The target is a DUF1934 family protein from an unclassified Streptococcus: MTSIPLKENLFREKMTAVRIVHAETGQLLGSANSMDFYPNTLSLFAIVDFFKIKPRTNYVLTVTVILPENGANLLYATRVNLEEEKINYRDEQGYGLANGSFDFQLSLNTKTDCLLLFSLIDEEGNELDTAYNYFKFI

The starting nanobody, numbered sequentially along the chain, is: EVQLQASGGGLVQPGGSLRLSCAASGINFELAIMSWYRQAPGKQREVVATIILDINTNYQDSVEGRFTISRDMAKNTVYLQMNSLKPEDTAVYFCNAKIIGLLGVEYWGQGTQVTVSS

Folding the sequences together gives this model.
Amino acid sequence: MTSIPLKENLFREKMTAVRIVHAETGQLLGSANSMDFYPNTLSLFAIVDFFKIKPRTNYVLTVTVILPENGANLLYATRVNLEEEKINYRDEQGYGLANGSFDFQLSLNTKTDCLLLFSLIDEEGNELDTAYNYFKFI
Amino acid sequence: EVQLQASGGGLVQPGGSLRLSCAASGINFELAIMSWYRQAPGKQREVVATIILDINTNYQDSVEGRFTISRDMAKNTVYLQMNSLKPEDTAVYFCNAKIIGLLGVEYWGQGTQVTVSS
């Protein structure tokens, strides 16, 4: 055997990409963001690309904010359950590609570093994937 | 320090009811996915019920319709209401917490014995 074996779940039930935009303008949320004032609340829109998810399966997707001074808080949670026609390039077991989108709000009391953490969770409560999105608010 | 304190087990006749409680401390309960597991003598530990935030509940087929998982956010407590108990429900019951964003990190409570016999 001359190759390194891959872990069984590396290629199923993942988030390929997360894009976060300002809901009102569609402008991408930058890694560094100048804010006119604090406290402030941003209306954001997320687009999540799913890699190899099953149809008619009750996944949960969560968004958690982590701030250095405030710890971790849940911002959003939703069920993700897609019909077969919403899932493209399905393999023999029905796993395929899809995307989803949703709004959420982010409240910021002051300048801060910020981690927006996206988690994909299966029907049994196991965390399948986590996406880390870092931002600085000036 | 994380602590999961399970209680409410006991001896009950077939057809009876019990309510298990698991009080959590030292974790962010808002981000906790809570489950009950059970282990009968000589058997593997198996998941019985899971509550995923306010979104989903999931049950082992053998207990669906008889057991109900719930939580109280004010008390940081998860419950398992067990109705129509059968001898095959006899086991040590454990509560479990998985914290969102901490891939593979689990916390376990001590078990509470449930015995169903005539």

Nothing here has been measured at the bench, so every structure and every effect on binding is a computed prediction.

With the binder's isoleucine 55 changed to valine, predicted binding holds steady. This CDR2 residue lies against target Val60, Ala77, Thr78 and Arg79, and valine keeps all of those neighbors, along with the backbone hydrogen bond to Arg79. The extra carbon of isoleucine seems dispensable, but without a gain the starting design remains the running best.

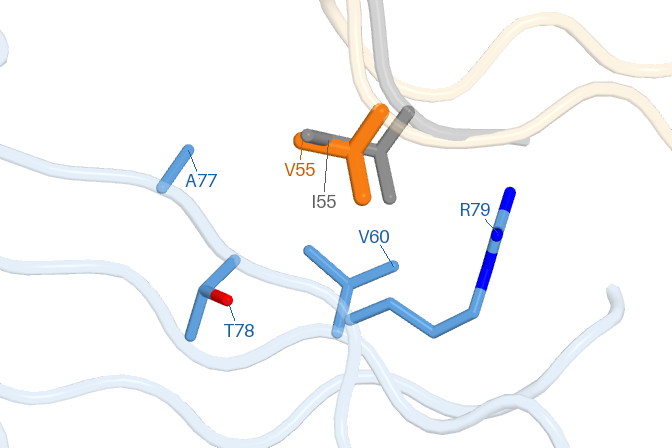
Isoleucine 55 to valine, with the old side chain in gray, the new one in orange, and target Val60, Ala77, Thr78 and Arg79 in blue. Here and below, any dashes link polar atoms that lie close in one sampled model; the text follows the consensus of the predictions, so the two can differ.

In terms of predicted binding, isoleucine 52 to aspartate with leucine 103 to histidine is a large step backward from the running best. In CDR2, Ile52 covers target Val60, Ile121 and Gly125, of which aspartate keeps only Val60. In CDR3, His103 picks up target Thr130 and a hydrogen bond to Tyr132. I suspect the cost lies in putting a carboxylate against a nonpolar patch, although the two substitutions can't be separated.

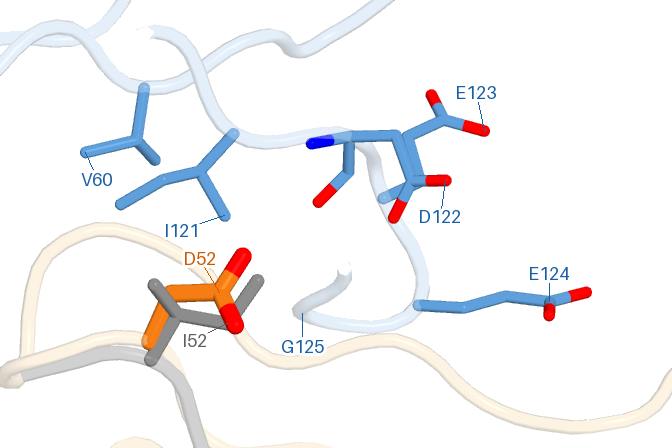
Isoleucine 52 to aspartate, beside target Val60 and the stretch from Ile121 to Gly125.

Once isoleucine 55 becomes tryptophan, affinity is expected to be much lower. The indole still meets target Ala77 and Thr78 but loses Val60 and Arg79, and the binder's neighboring Asn56 gives up its hydrogen bonds. Since valine is tolerated here, the site probably suits a compact side chain and cannot take a big ring without rearranging.

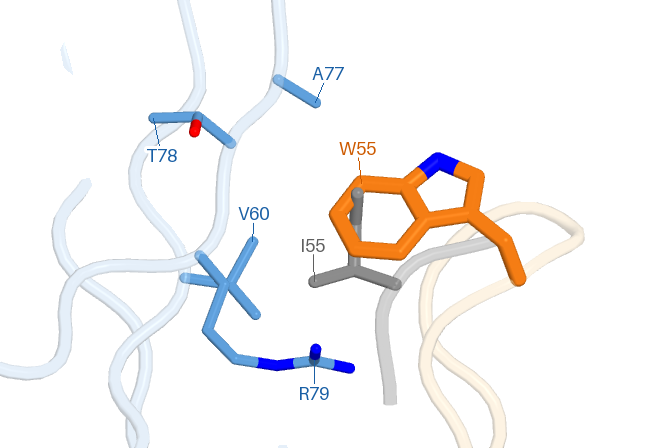
Isoleucine 55 to tryptophan, with target Val60, Ala77, Thr78 and Arg79.

Honestly, the asparagine 56 to leucine variant looks like an improvement in the model. Asn56, in CDR2, hydrogen bonds to target Arg79 and the backbone of target Asn58. Leucine instead rests against target Asn58, Val60 and Glu123, and the backbone bond from binder Ile55 to Arg79 also goes. Extending the nonpolar cover over Val60 is apparently worth more than those bonds, which must compete with water. This variant becomes the running best.

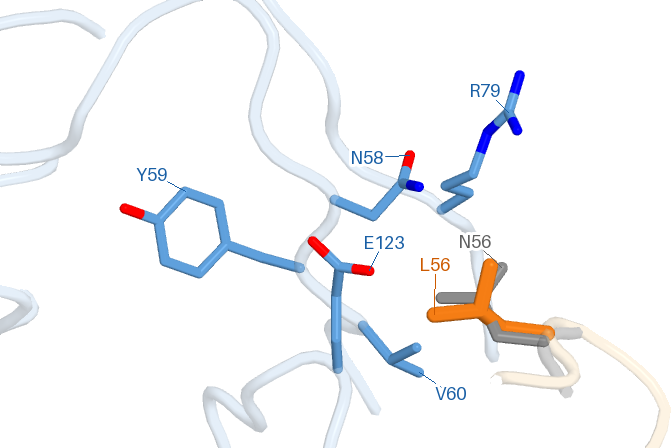
Asparagine 56 to leucine, among target Asn58, Tyr59, Val60, Arg79 and Glu123.

For serine 35 to asparagine, the short version is that computed binding moves in neither direction. Ser35, in CDR1, has no consistent partner on the target, and asparagine only grazes target Glu124. The position seems too peripheral for this substitution to matter, and serine stays.

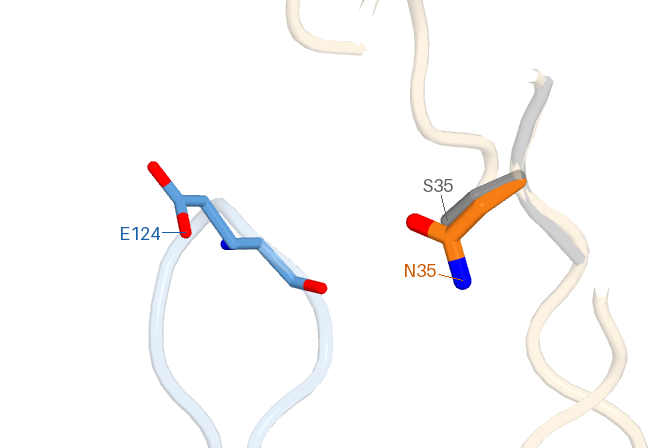
Serine 35 to asparagine, near target Glu124.

Isoleucine 33 to leucine is worth a look because it leaves predicted binding about where it is. Either isomer lets this CDR1 position lie against target Ile121 and Gly125, which suggests that the exact branching matters little for an aliphatic group of this size. The running best keeps isoleucine.

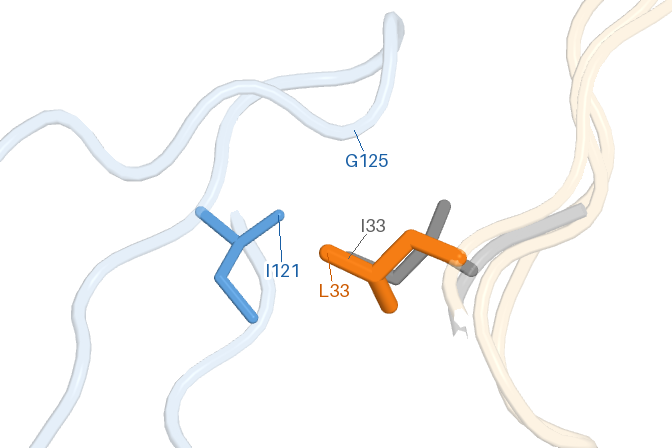
Isoleucine 33 to leucine, against target Ile121 and Gly125.

With the binder's asparagine 58 changed to lysine and leucine 103 to glycine, predicted binding improves. Lys58, in CDR2, keeps the asparagine's contact with target Glu123 and adds salt bridges to Glu123 and Glu124, a natural match for that acidic loop. Gly103 just brushes target Glu127, where leucine has no stable contact. The gain could come from the charge pairing or from a less encumbered CDR3, and both substitutions are carried forward.

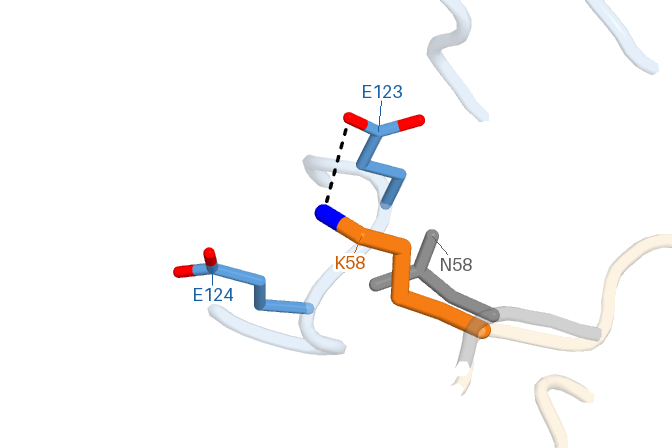
Binder asparagine 58 to lysine, facing target Glu123 and Glu124.

As for modelled binding, leucine 53 to arginine is a step backward from the running best. Both side chains reach from CDR2 to target Leu74, but with arginine, binder Leu31 loses target Thr64 and binder Ile52 loses target Gly125. A long, charged side chain may sit awkwardly beside Leu74 and shift its neighbors, despite some new contacts elsewhere.

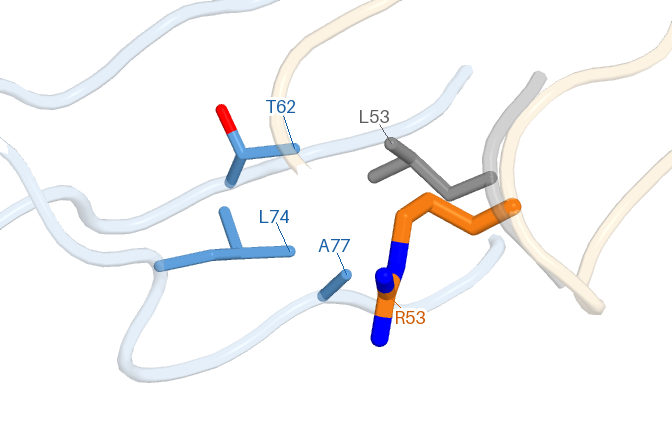
Leucine 53 to arginine, with target Thr62, Leu74 and Ala77.

Once isoleucine 100 to threonine and glycine 101 to aspartate are in the sequence, predicted affinity is far lower. In CDR3, Ile100 leans on target Ile121 and the Gly101 backbone hydrogen bonds to target Glu127. Their replacements make only glancing contacts. Threonine offers less nonpolar surface, and aspartate brings a negative charge toward a glutamate, so either could be responsible.

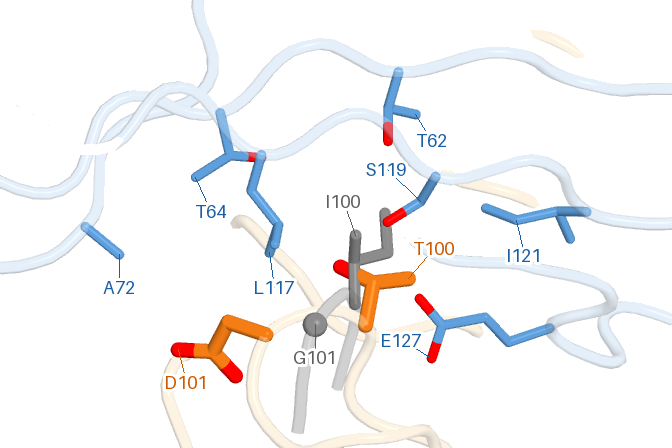
Isoleucine 100 to threonine and glycine 101 to aspartate, with target residues including Leu117, Ile121 and Glu127.

Frankly, lysine 58 to phenylalanine with glycine 101 to leucine looks like a step backward in the prediction. Phenylalanine stays against target Glu123 and Glu124 but cannot form salt bridges. Leu101 finds target Ile66 while giving up the backbone bond to Glu127. In CDR1, Asn28 and Glu30 also lose their hydrogen bonds to the target backbone at Ala72 and Leu74, so the added bulk may be changing how the binder sits.

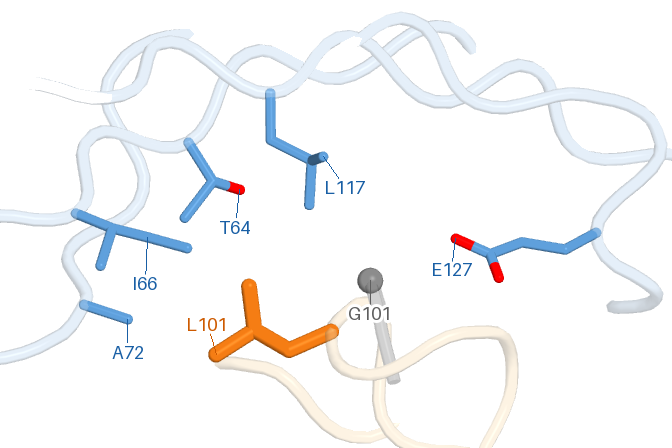
Glycine 101 to leucine, amid target Thr64, Ile66, Ala72, Leu117 and Glu127.

For leucine 31 to isoleucine with isoleucine 52 to glutamine, the direction of predicted binding is downward. Leu31, in CDR1, spans target Thr64, Ala72 and Leu74, whereas isoleucine reaches only Leu74. Gln52 gains hydrogen bonds to the backbone of target Asp122 and Glu123 but lets go of Ile121. My reading is that the new bonds don't repay the nonpolar contact lost across the two sites.

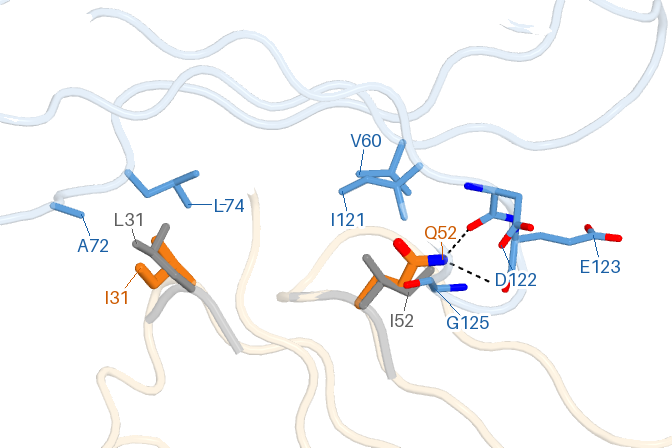
Isoleucine 52 to glutamine and leucine 31 to isoleucine, with target residues including Val60, Leu74, Ile121, Asp122 and Glu123.

Isoleucine 55 to valine with lysine 58 to asparagine deserves a look because it doesn't move computed binding. Valine again keeps the same neighbors, while the restored asparagine touches target Glu123 without any salt bridge. That makes me wary of crediting Lys58 alone for the earlier gain, since exposed ion pairs often contribute little. The running best is unchanged.

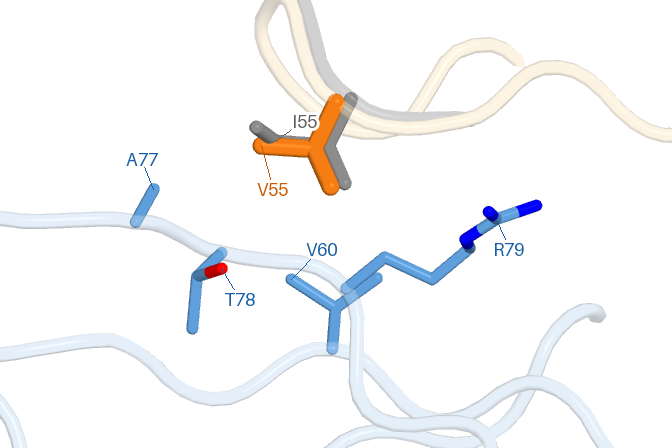
Isoleucine 55 to valine, beside target Val60, Ala77, Thr78 and Arg79.

With leucine 56 changed to arginine, predicted binding weakens sharply. Arginine keeps target Asn58 but abandons Val60 and Glu123, and its positive charge ends up close to target Arg79. Repulsion on top of lost nonpolar cover is the likely explanation. Even with an acidic loop nearby, the immediate neighbor seems to decide whether a basic residue fits.

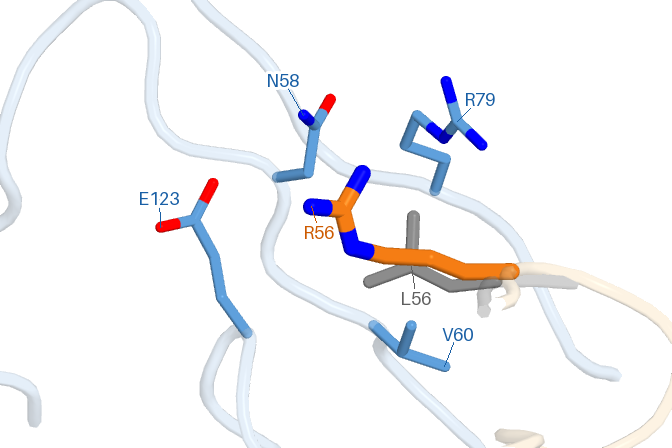
Leucine 56 to arginine, with target Asn58, Val60, Arg79 and Glu123.

In terms of computed binding, isoleucine 52 to leucine with lysine 98 to tryptophan falls far behind the running best. Ile52 fits among target Val60, Ile121, Glu123 and Gly125, while leucine merely skims Val60 and Ile121. In CDR3, Trp98 trades the lysine's hydrogen bond to target Asn126 for contact and a hydrogen bond with Glu127. Position 52 may need isoleucine's shape as well as its hydrophobicity, though the tryptophan could share the blame.

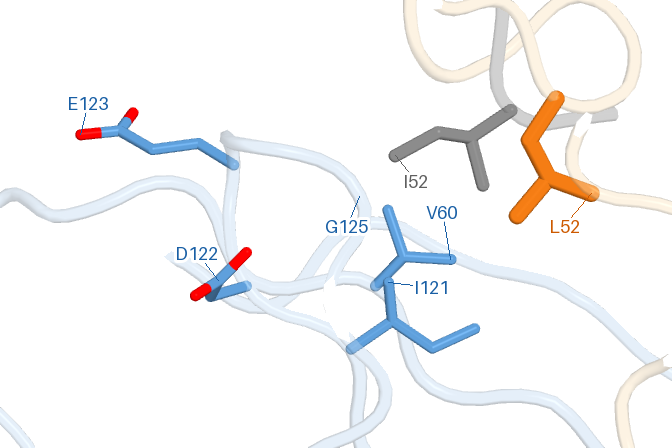
Isoleucine 52 to leucine, among target Val60, Ile121, Asp122, Glu123 and Gly125.

Once leucine 31 becomes tyrosine and isoleucine 33 becomes histidine, expected affinity drops a long way. Tyr31 hydrogen bonds to target Asn73 and retains Leu74, but leaves Thr64 and Ala72. His33 keeps target Ile121 and Gly125, now with a more polar ring. Binder Asn28 and Glu30 lose their bonds to the target backbone, which suggests that CDR1 cannot hold its position with these larger side chains.

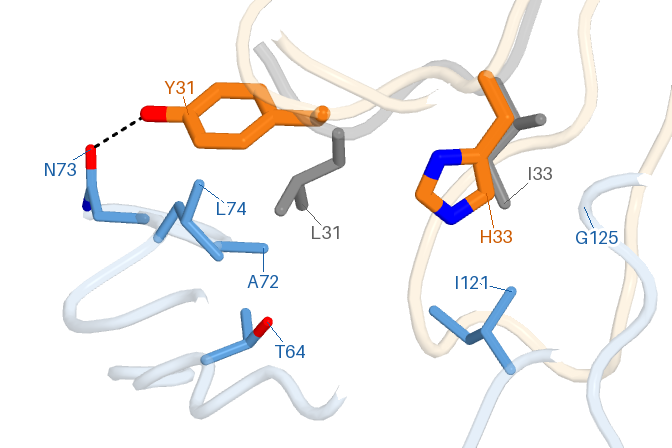
Leucine 31 to tyrosine and isoleucine 33 to histidine, with target Thr64, Ala72, Asn73, Leu74, Ile121 and Gly125.

Honestly, lysine 98 to histidine with isoleucine 100 to asparagine looks like a big step backward in the model. His98 lies against target Glu127 and no longer bonds to Asn126. Asn100 hydrogen bonds to target Thr62 instead of covering Ile121. Both polar replacements of Ile100 thus accompany large losses, pointing to a need for nonpolar contact there, although neither is tested alone.

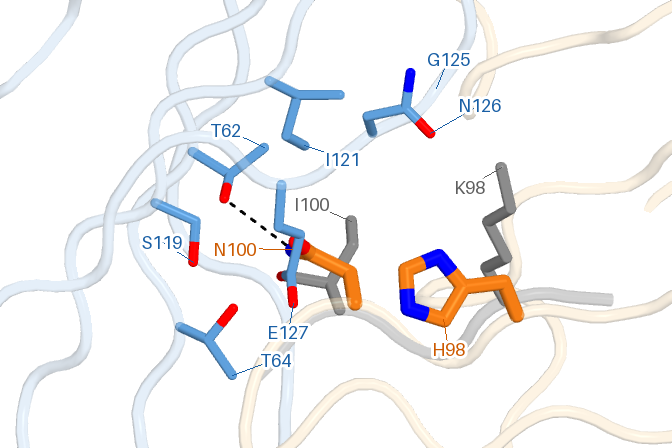
Isoleucine 100 to asparagine and lysine 98 to histidine, with target residues including Thr62, Ile121, Asn126 and Glu127.

For isoleucine 55 to valine with leucine 102 to glutamine, the direction of predicted binding is upward. Val55 keeps the isoleucine's contacts, and CDR3 position 102 only grazes target Glu127 with either residue. Binder Lys98 does gain a hydrogen bond to the backbone of target Glu124. Valine's neutrality in earlier variants hints that glutamine matters, but the contacts at the substituted sites don't explain the gain. Both substitutions enter the running best.

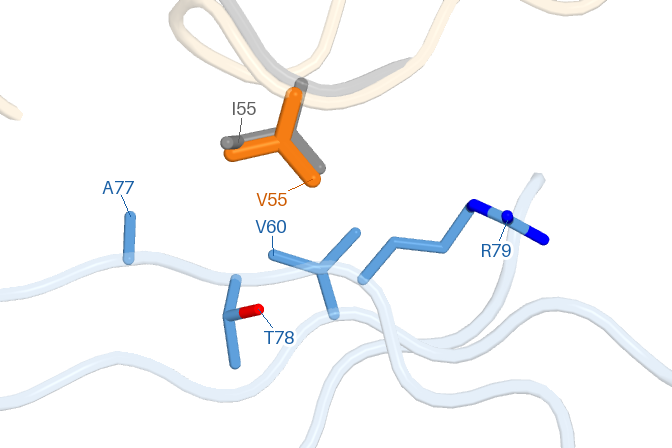
Isoleucine 55 to valine, against target Val60, Ala77, Thr78 and Arg79.

Leucine 56 to tyrosine with lysine 98 to asparagine is worth a look because it impairs modelled binding. Tyrosine hydrogen bonds to target Asn58 and Glu123 but comes off Val60. The shorter Asn98 loses the lysine's bonds to target Glu124 and Asn126 and scarcely reaches Gly125. Either loss could account for the result, and neither substitution is kept.

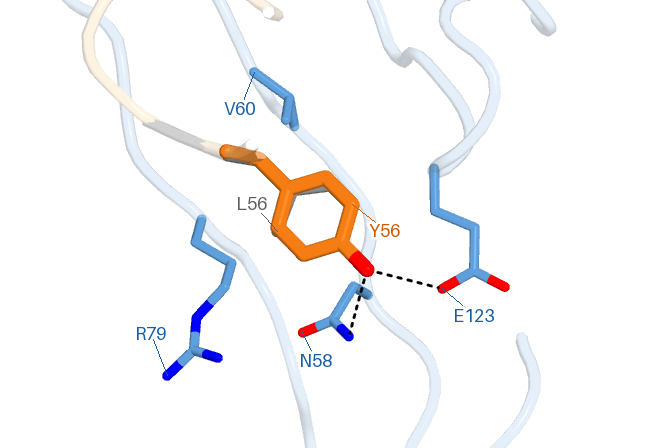
Leucine 56 to tyrosine, with target Asn58, Val60, Arg79 and Glu123.

The best design overall carries Val55, Leu56, Lys58, Gln102 and Gly103. It is predicted to bind far better than the starting nanobody, and its interface is modelled with confidence.

Its sequence is: EVQLQASGGGLVQPGGSLRLSCAASGINFELAIMSWYRQAPGKQREVVATIILDVLTKYQDSVEGRFTISRDMAKNTVYLQMNSLKPEDTAVYFCNAKIIGQGGVEYWGQGTQVTVSS

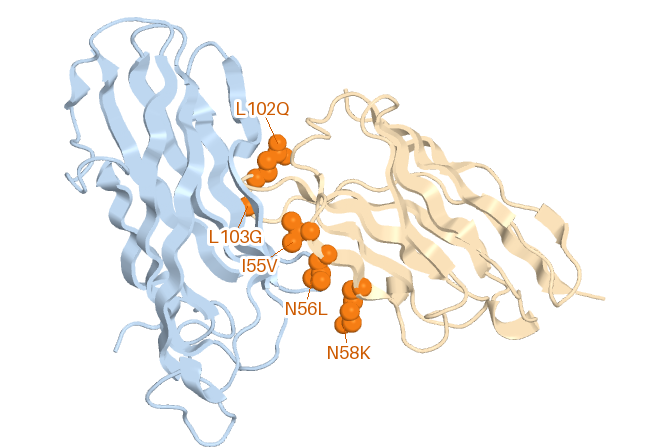
The whole final complex, with the target in pale blue, the binder in pale orange and the side chains that differ from the start as orange spheres.

What the predictions favor against this target is close aliphatic cover of its strand residues Val60, Leu74 and Ile121. On the binder, that means isoleucine at 52, leucine at 56, and valine or isoleucine at 55 around Val60. Leucines at 31 and 53 meet target Leu74, while Ile100 and either isoleucine or leucine at 33 meet target Ile121.

Around that core, the favored designs keep binder Asn28 and Glu30 bonded to the target backbone, Lys98 reaching target Glu124 and Asn126, and Gly101 offering its backbone to target Glu127. Binder Lys58 complements the acidic loop, though asparagine appears to serve about as well. Positions 102 and 103 hardly engage the target, and the best design has glutamine and glycine there in place of leucines.

The clearest things to avoid are tryptophan at 55 and arginine at 53 or 56. The paired substitutions also argue, less directly, against polar residues at 52 and 100, rings at 31 and 33, and replacing Lys98 or Gly101. In these models, a new hydrogen bond is a poor trade for lost contact with the target's nonpolar core.